# Substitutions in a nanobody against 6-phosphogluconolactonase

The target is 6-phosphogluconolactonase from Rhodobacterales.

Target sequence: MTKLIKFSSVDILMKTLSSHVSNDLREALKINKMVSLSVPGGTTPSPFFDCLCNEDLEWQRVNILLSDERYLPENNIRSNTGLILKHLIQKKASPAKVVSFYDKNLSEEEFVNLNEPQMSALLPINVSVLGMGEDMHTASLFPDSDELTDALESDKTLHVVRPKSQPEARISLSGKALSSAKKTYVLILGEDKLNAYKMACSENSAKKAPIRVVFGSNTQVFWANKV

Starting nanobody, numbered sequentially along the chain: EVQLAESGGGLVEPGGSLRLSCAASGRIDEDYIMGWGRQAPGKQRELVATIIYDGKAGYVDSVKGRFTISRDNAKNTVYLQMNSLKPEDTAVYYCNARPIRLFIGDDGSWGQGTQVTVSS

Predicted complex (target, then binder):
Amino acid sequence: MTKLIKFSSVDILMKTLSSHVSNDLREALKINKMVSLSVPGGTTPSPFFDCLCNEDLEWQRVNILLSDERYLPENNIRSNTGLILKHLIQKKASPAKVVSFYDKNLSEEEFVNLNEPQMSALLPINVSVLGMGEDMHTASLFPDSDELTDALESDKTLHVVRPKSQPEARISLSGKALSSAKKTYVLILGEDKLNAYKMACSENSAKKAPIRVVFGSNTQVFWANKV
Amino acid sequence: EVQLAESGGGLVEPGGSLRLSCAASGRIDEDYIMGWGRQAPGKQRELVATIIYDGKAGYVDSVKGRFTISRDNAKNTVYLQMNSLKPEDTAVYYCNARPIRLFIGDDGSWGQGTQVTVSS
Repeated sequence: MTKLIKFSSVDILMKTLSSHVSNDLREALKINKMVSLSVPGGTTPSPFFDCLCNEDLEWQRVNILLSDERYLPENNIRSNTGLILKHLIQKKASPAKVVSFYDKNLSEEEFVNLNEPQMSALLPINVSVLGMGEDMHTASLFPDSDELTDALESDKTLHVVRPKSQPEARISLSGKALSSAKKTYVLILGEDKLNAYKMACSENSAKKAPIRVVFGSNTQVFWANKV
Repeated sequence: EVQLAESGGGLVEPGGSLRLSCAASGRIDEDYIMGWGRQAPGKQRELVATIIYDGKAGYVDSVKGRFTISRDNAKNTVYLQMNSLKPEDTAVYYCNARPIRLFIGDDGSWGQGTQVTVSS
């Protein structure tokens, strides 16, 4: 059963999430040489990254991967890799190993095919942090994409997704890759996202509510109102 | 820094086979993705096969089923077995080592290349 935890402020939420994620990674490092952390892009997780990068952890033993990426160079303003380099790969977390979701010399499909071994070797993800859209998507598993069913059901780790509502192709973790994570946190802010989460809880289909692929006892939803 | 030396190129008839070798001078471990790329005359270099430390491999569609990438971790060496060669496979073949860590402007290491020519 997926647990919703409401916080009194965004600041408390972000500090609590940072503590939980770092503790889970620290526990995983007791029995693993390397551990994996998956994180989303966007402006919502930046305060969480700012907190997390200061946590005391053997960061050189942490592989960081995105849940999804716009297939763009790291210096593009829309790059999720650029965002995590700026906010997460800082201070104590600077030694962390970041997995690339872009190669200027490869098409999107070539990238996915050539890097499947690297990505599959990081599974199961030890700790996954995800966002959720008002359309109940997570990662780049958009309800309005032709690729959705394959990305939800496939045994492949990475998928190219071209959602109708978005300008760039996306590289996304698959539904199975996301659902296999040992611990998942869903980070959502504001009333519109809370309402979308409640709709996802009443929905039977991951095709309509893709966030449902991570529902379960290993998933906590962290919510705070923006105000 | 990892330095890479390729060998095993040559002239072969269509349908033939070659095995390329790549000796690495630095340690290649879990922090690297190893691969083979090729550059045909007048074309850009393209990666065709990759391999990680535990032996899992990836291929582009044009070589899948014909080429096999492998590694011998004890010898610090990566191989490309090329079967059923076609004239379109004619290229300089380069070994590649890419670190997992992402840096702006970091393309990894490439060898000097070995020529493969497929012609009757």

All structures and outcomes here are computed predictions, and none has been tested experimentally.

## K56→T

The binder's K56, in CDR2, rests against the target's P117. Comparing K56→T with the starting sequence, our initial template, the predicted advantage in binding goes to the template.

The design cannot be placed reliably on the target. Lysine's long aliphatic stem can lie along a proline ring, and the shorter threonine may not reach it.

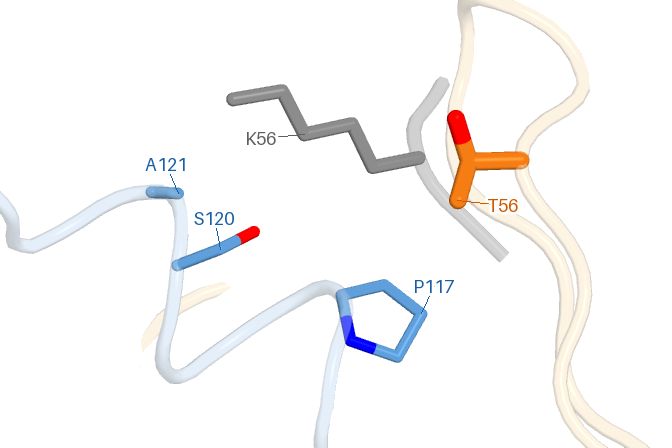
K56→T beside target P117, S120 and A121, with the old side chain gray, the new one orange and the target's residues blue. Dashes in these pictures mark polar contacts in a single prediction; a bond that most other predictions lack is treated as absent in the text.

## F103→W

The binder's F103, in CDR3, has no consistent contact with the target. The predicted consequence of F103→W is strengthened binding, and this design becomes the template.

The tryptophan only grazes target V98. The binder also shifts, losing the salt bridges from its D31 and R98 to target K97 and D103, along with the contact between its L102 and target T81. The larger ring may favor the new placement, but the contacts alone do not explain the gain.

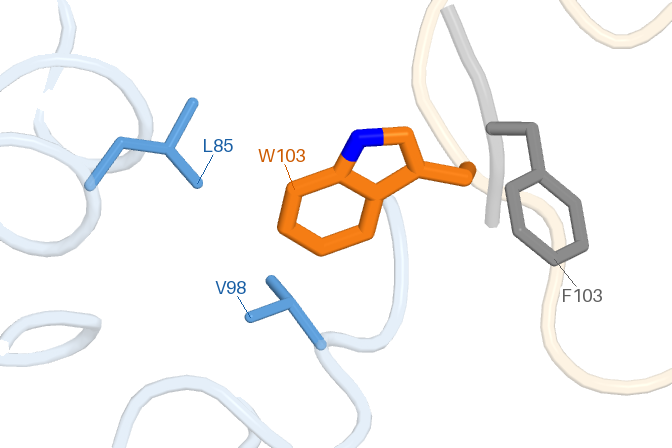
F103→W near target L85 and V98, with the old binder laid onto the new pose.

## R98→K/L102→S

In the template's CDR3, R98 has no lasting partner, and L102 brushes target V98 and S100. With R98→K/L102→S, the binder is expected to bind more tightly, so both substitutions are carried forward.

K98 also lacks a steady partner, but S102 hydrogen-bonds to target Q118, with a backbone bond as well. The binder's I100 gains its own backbone hydrogen bond to Q118, while its D61 meets target E110 despite their like charges. Trading an underused leucine for a small polar residue may let the loop engage the glutamine, although neither substitution is tested alone.

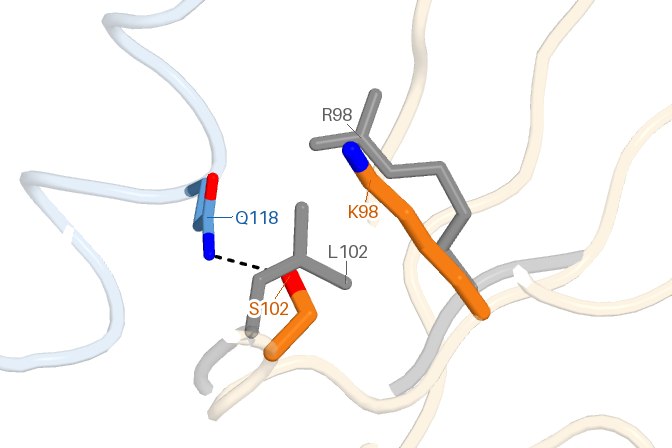
R98→K/L102→S with target Q118, the old binder laid onto the new pose.

## T50→W/Y59→F

In CDR2, T50 sits against target L114 and hydrogen-bonds to its backbone, while Y59 skims target E110, N113 and L114. Introduced into this binder, T50→W/Y59→F is a major setback for predicted binding, and the template stays.

No dependable binding position emerges. Tryptophan probably crowds a spot where threonine fits closely and supplies a hydroxyl, but the loss of the tyrosine's hydroxyl could also contribute.

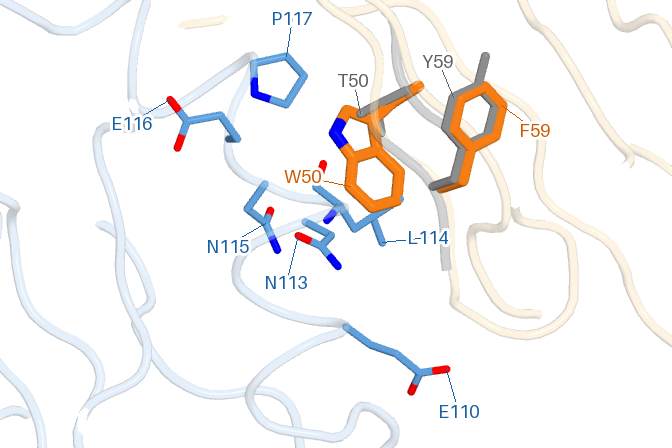
T50→W/Y59→F beside target E110, N113, L114 and P117, with the variant laid onto the earlier design's pose.

## I52→F

The binder's I52, in CDR2, leans on target P117. What is modeled in this case is I52→F, and it appears to impair binding, so isoleucine is retained.

The phenylalanine contacts target A121 instead, and the binder's I33 picks up P117. The ring seems too long for the place isoleucine fills, and the rearranged contacts evidently do not compensate.

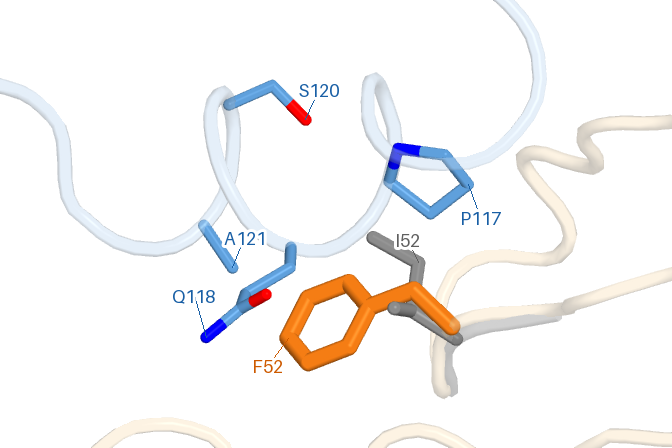
I52→F near target P117, Q118, S120 and A121.

## A57→W/W103→E

A57, in CDR2, makes slight contact with target P117, and the binder's W103 by now lies against target K97. Between A57→W/W103→E and the template, predicted binding favors the template by a wide margin, and both substitutions are dropped.

The complex has no trustworthy arrangement. Glutamate might seem a natural partner for lysine, but it gives up a broad aromatic surface, while tryptophan adds much bulk at position 57. Either could be responsible.

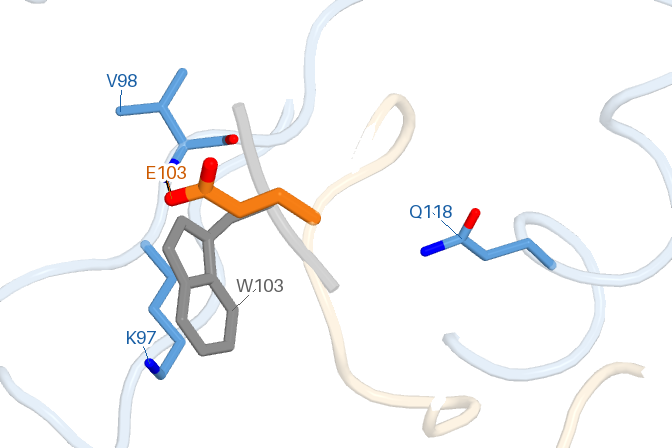
W103→E near target K97, V98 and Q118.

## R101→W

R101, in CDR3, contacts target M34, N63 and L122, and hydrogen-bonds to N63, including through the backbone. The computed consequence of R101→W is greatly strengthened binding, making this design the new template.

The tryptophan keeps the backbone hydrogen bond to N63 and nestles against target K33, M34 and K97. Its flat ring probably suits the methionine and the lysines' aliphatic stems, and removing a positive charge near two lysines may also help. As a lone substitution, it can take the credit.

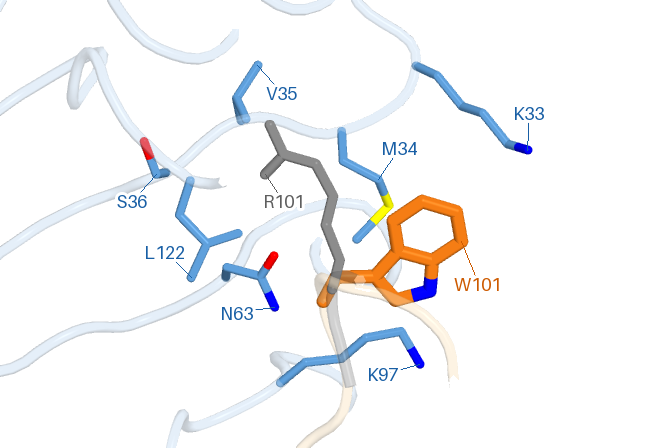
R101→W among target K33, M34, N63, K97 and L122.

## I100→Y/I104→L

In CDR3, I100 touches target A121 and makes a backbone hydrogen bond to Q118. I104 lies against target V98 and S100, with a backbone-to-backbone hydrogen bond to V98. With I100→Y/I104→L, the binder is expected to bind more tightly, and the pair joins the template.

Y100 hydrogen-bonds to target N63 and fits against N63, V99 and Q118, while L104 meets target E74. The binder shifts, bringing its L47 onto target L114, its I52 onto Q118 and its E46 near the like-charged E110. Its D61 loses both a backbone hydrogen bond and a charge conflict with E110, and its D31 loses a salt bridge to target K33. Tyrosine's combination of ring and hydroxyl plausibly suits this partly polar patch, but the gain belongs to both substitutions together.

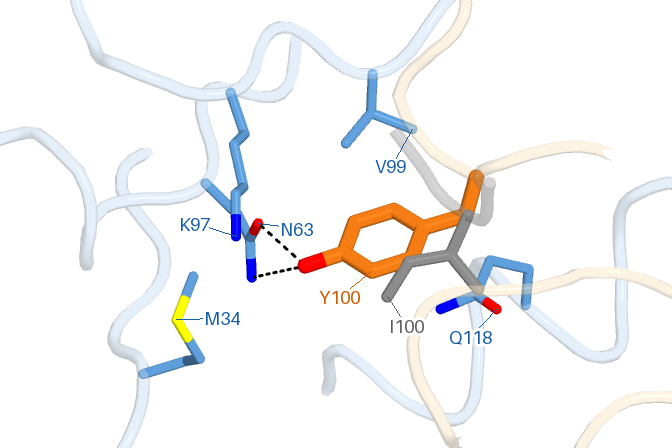
I100→Y near target N63, V99 and Q118, with the old binder laid onto the new pose.

## Y59→N

The binder's Y59 has only glancing contact with target N113 and L114. Introduced into this binder, Y59→N is a setback for predicted binding, so the template is unchanged.

Asparagine grazes the same residues, leaving the loss unexplained by contacts. The tyrosine may help support the binder's own structure around CDR2.

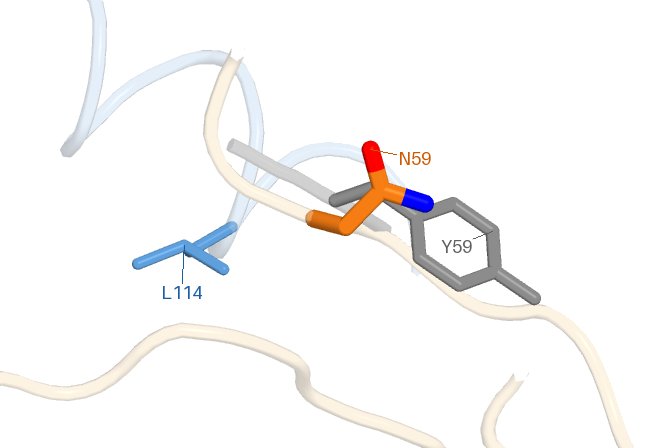
Y59→N beside target L114.

## Y100→W

The binder's Y100 hydrogen-bonds to target N63 and lies against N63, V99 and Q118. What is modeled here is Y100→W, and it appears to impair binding severely, so tyrosine stays.

Tryptophan touches the same residues, adds target L122 and makes a backbone hydrogen bond to Q118. However, the hydrogen bond to N63 disappears, as does one between the binder's D61 and target N113. Extra surface seems a poor exchange for these polar interactions.

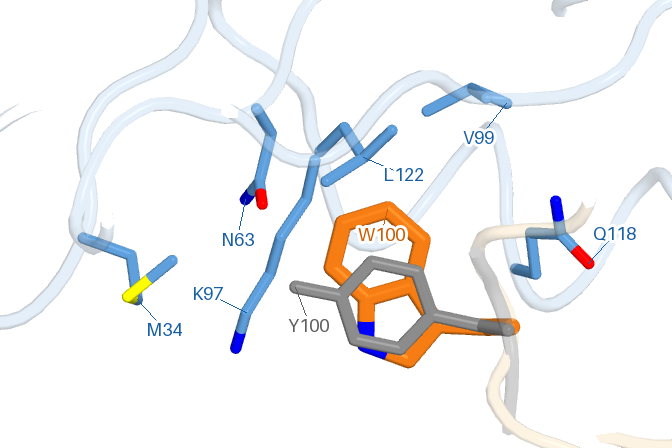
Y100→W among target N63, V99, Q118 and L122.

## Y59→E

The template's Y59 again starts in light contact with target N113 and L114. For Y59→E versus the template, the predicted binding advantage lies heavily with the template, which is kept.

Glutamate makes the same faint contacts. Losing the ring may matter, as with asparagine. The steeper loss could reflect added negative charge in the neighborhood of target E110, though no direct clash is seen.

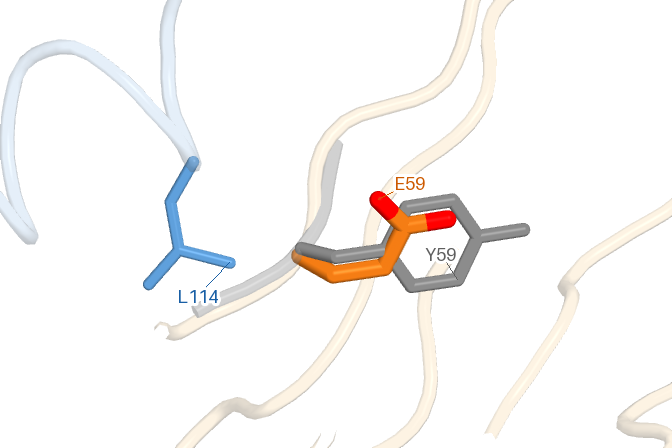
Y59→E beside target L114.

## Y59→F/Y100→F

Both binder tyrosines lose their hydroxyls: Y59, which brushes target N113 and L114, and Y100, which hydrogen-bonds to N63 and touches V99 and Q118. The predicted consequence of Y59→F/Y100→F is weakened binding, and neither substitution is kept.

F59 touches what tyrosine did. F100 leaves N63 for Q118 and A121, making a backbone hydrogen bond to Q118. The binder's W101 gains contact with target N63 and L122, but its I52 loses Q118 and its K56 loses P117. As with Y100→W, the missing hydrogen bond to N63 is a likely cause, though F59 may share the blame.

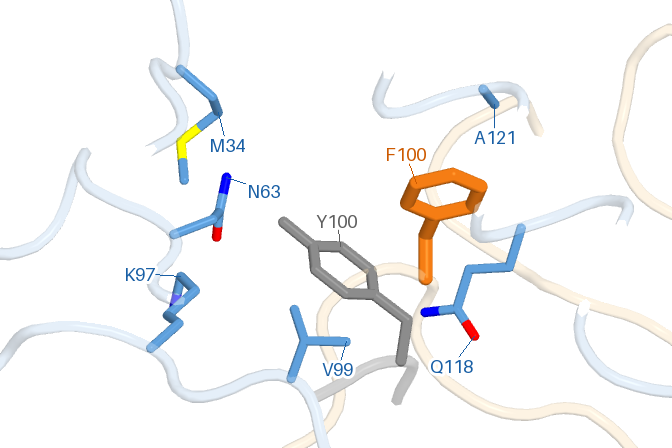
Y100→F near target N63, V99, Q118 and A121.

## G58→P/Y59→F

G58, in CDR2, just reaches target N113, L114 and P117, and the neighboring Y59 skims the first two. With G58→P/Y59→F, the binder is expected to bind much less tightly, and the template stands.

Its position on the target becomes uncertain. Proline restricts the backbone and removes an amide hydrogen, which could distort the segment facing this target helix. Y59→F is never tested alone, so its share is unknown.

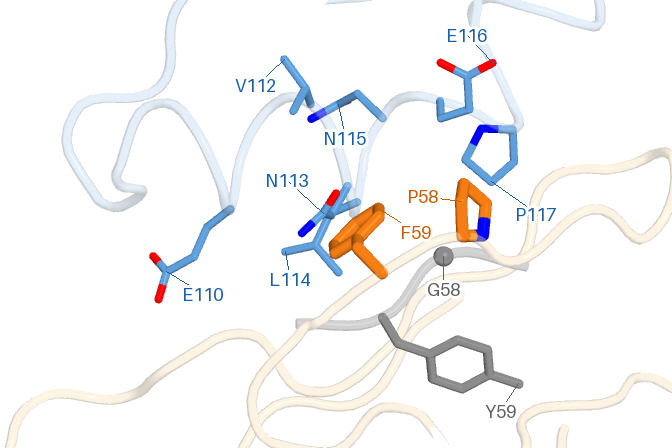
G58→P/Y59→F beside target N113, L114 and P117, with the variant laid onto the earlier design's pose.

## I33→Q/I52→D

I33, in CDR1, rests on target Q118, and I52 covers both P117 and Q118. Introduced into this binder, I33→Q/I52→D is a large setback for predicted binding and is not adopted.

No convincing complex results. The isoleucines probably form a shared nonpolar surface against the helix, and polar replacements, particularly a charged aspartate, would be costly to bury there. Their separate effects are unresolved.

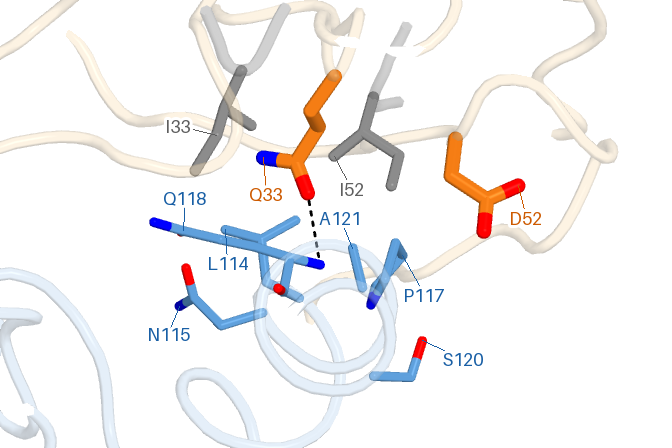
I33→Q/I52→D near target L114, P117, Q118 and A121.

## The final design and what the target favors

The best design overall carries R98→K/I100→Y/R101→W/L102→S/F103→W/I104→L, all in CDR3. It is predicted to bind far better than the starting nanobody, with a confidently modeled interface.

Final sequence: EVQLAESGGGLVEPGGSLRLSCAASGRIDEDYIMGWGRQAPGKQRELVATIIYDGKAGYVDSVKGRFTISRDNAKNTVYLQMNSLKPEDTAVYYCNAKPYWSWLGDDGSWGQGTQVTVSS

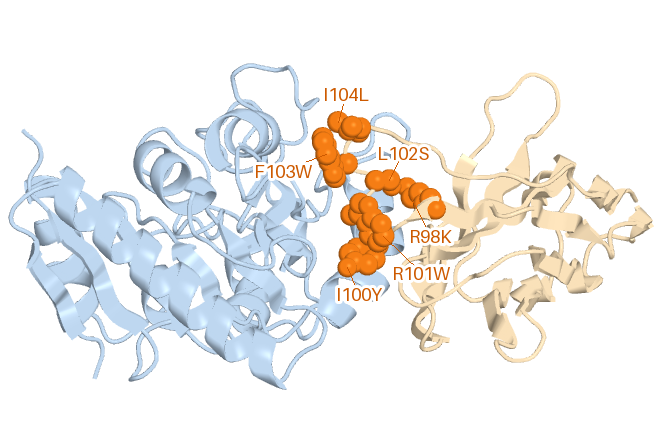
The whole final complex, with the target pale blue, the binder pale orange and the side chains that differ from the start as orange spheres.

Along the target's helical surface, the predictions favor keeping the binder's mostly compact, nonpolar residues. Binder L47, T50 and V60 cover target L114, with T50 also hydrogen-bonding to its backbone. Binder I33, I52 and the stem of K56 cover P117 and Q118, and D61 hydrogen-bonds to target N113. Binder position 59 does best as tyrosine despite its slight contact.

In CDR3, the predictions favor aromatic side chains. Binder W101, the clearest single gain, ends up against target K97, and W103 lies against target L85 and V98. Position 100 prefers tyrosine, probably for its hydrogen bond to target N63. Binder K98 forms a salt bridge with target D103 and L104 touches target E74, though these two, like S102, are supported only as members of paired substitutions.

The predictions argue against shortening K56, putting phenylalanine at 52, tryptophan at 100, or asparagine or glutamate at 59. Paired substitutions also caution against bulk at 50 or 57, proline at 58, glutamate at 103, and polar residues at 33 and 52. Adding negative charge near target E110, which the binder's E46 already approaches, looks unpromising as well.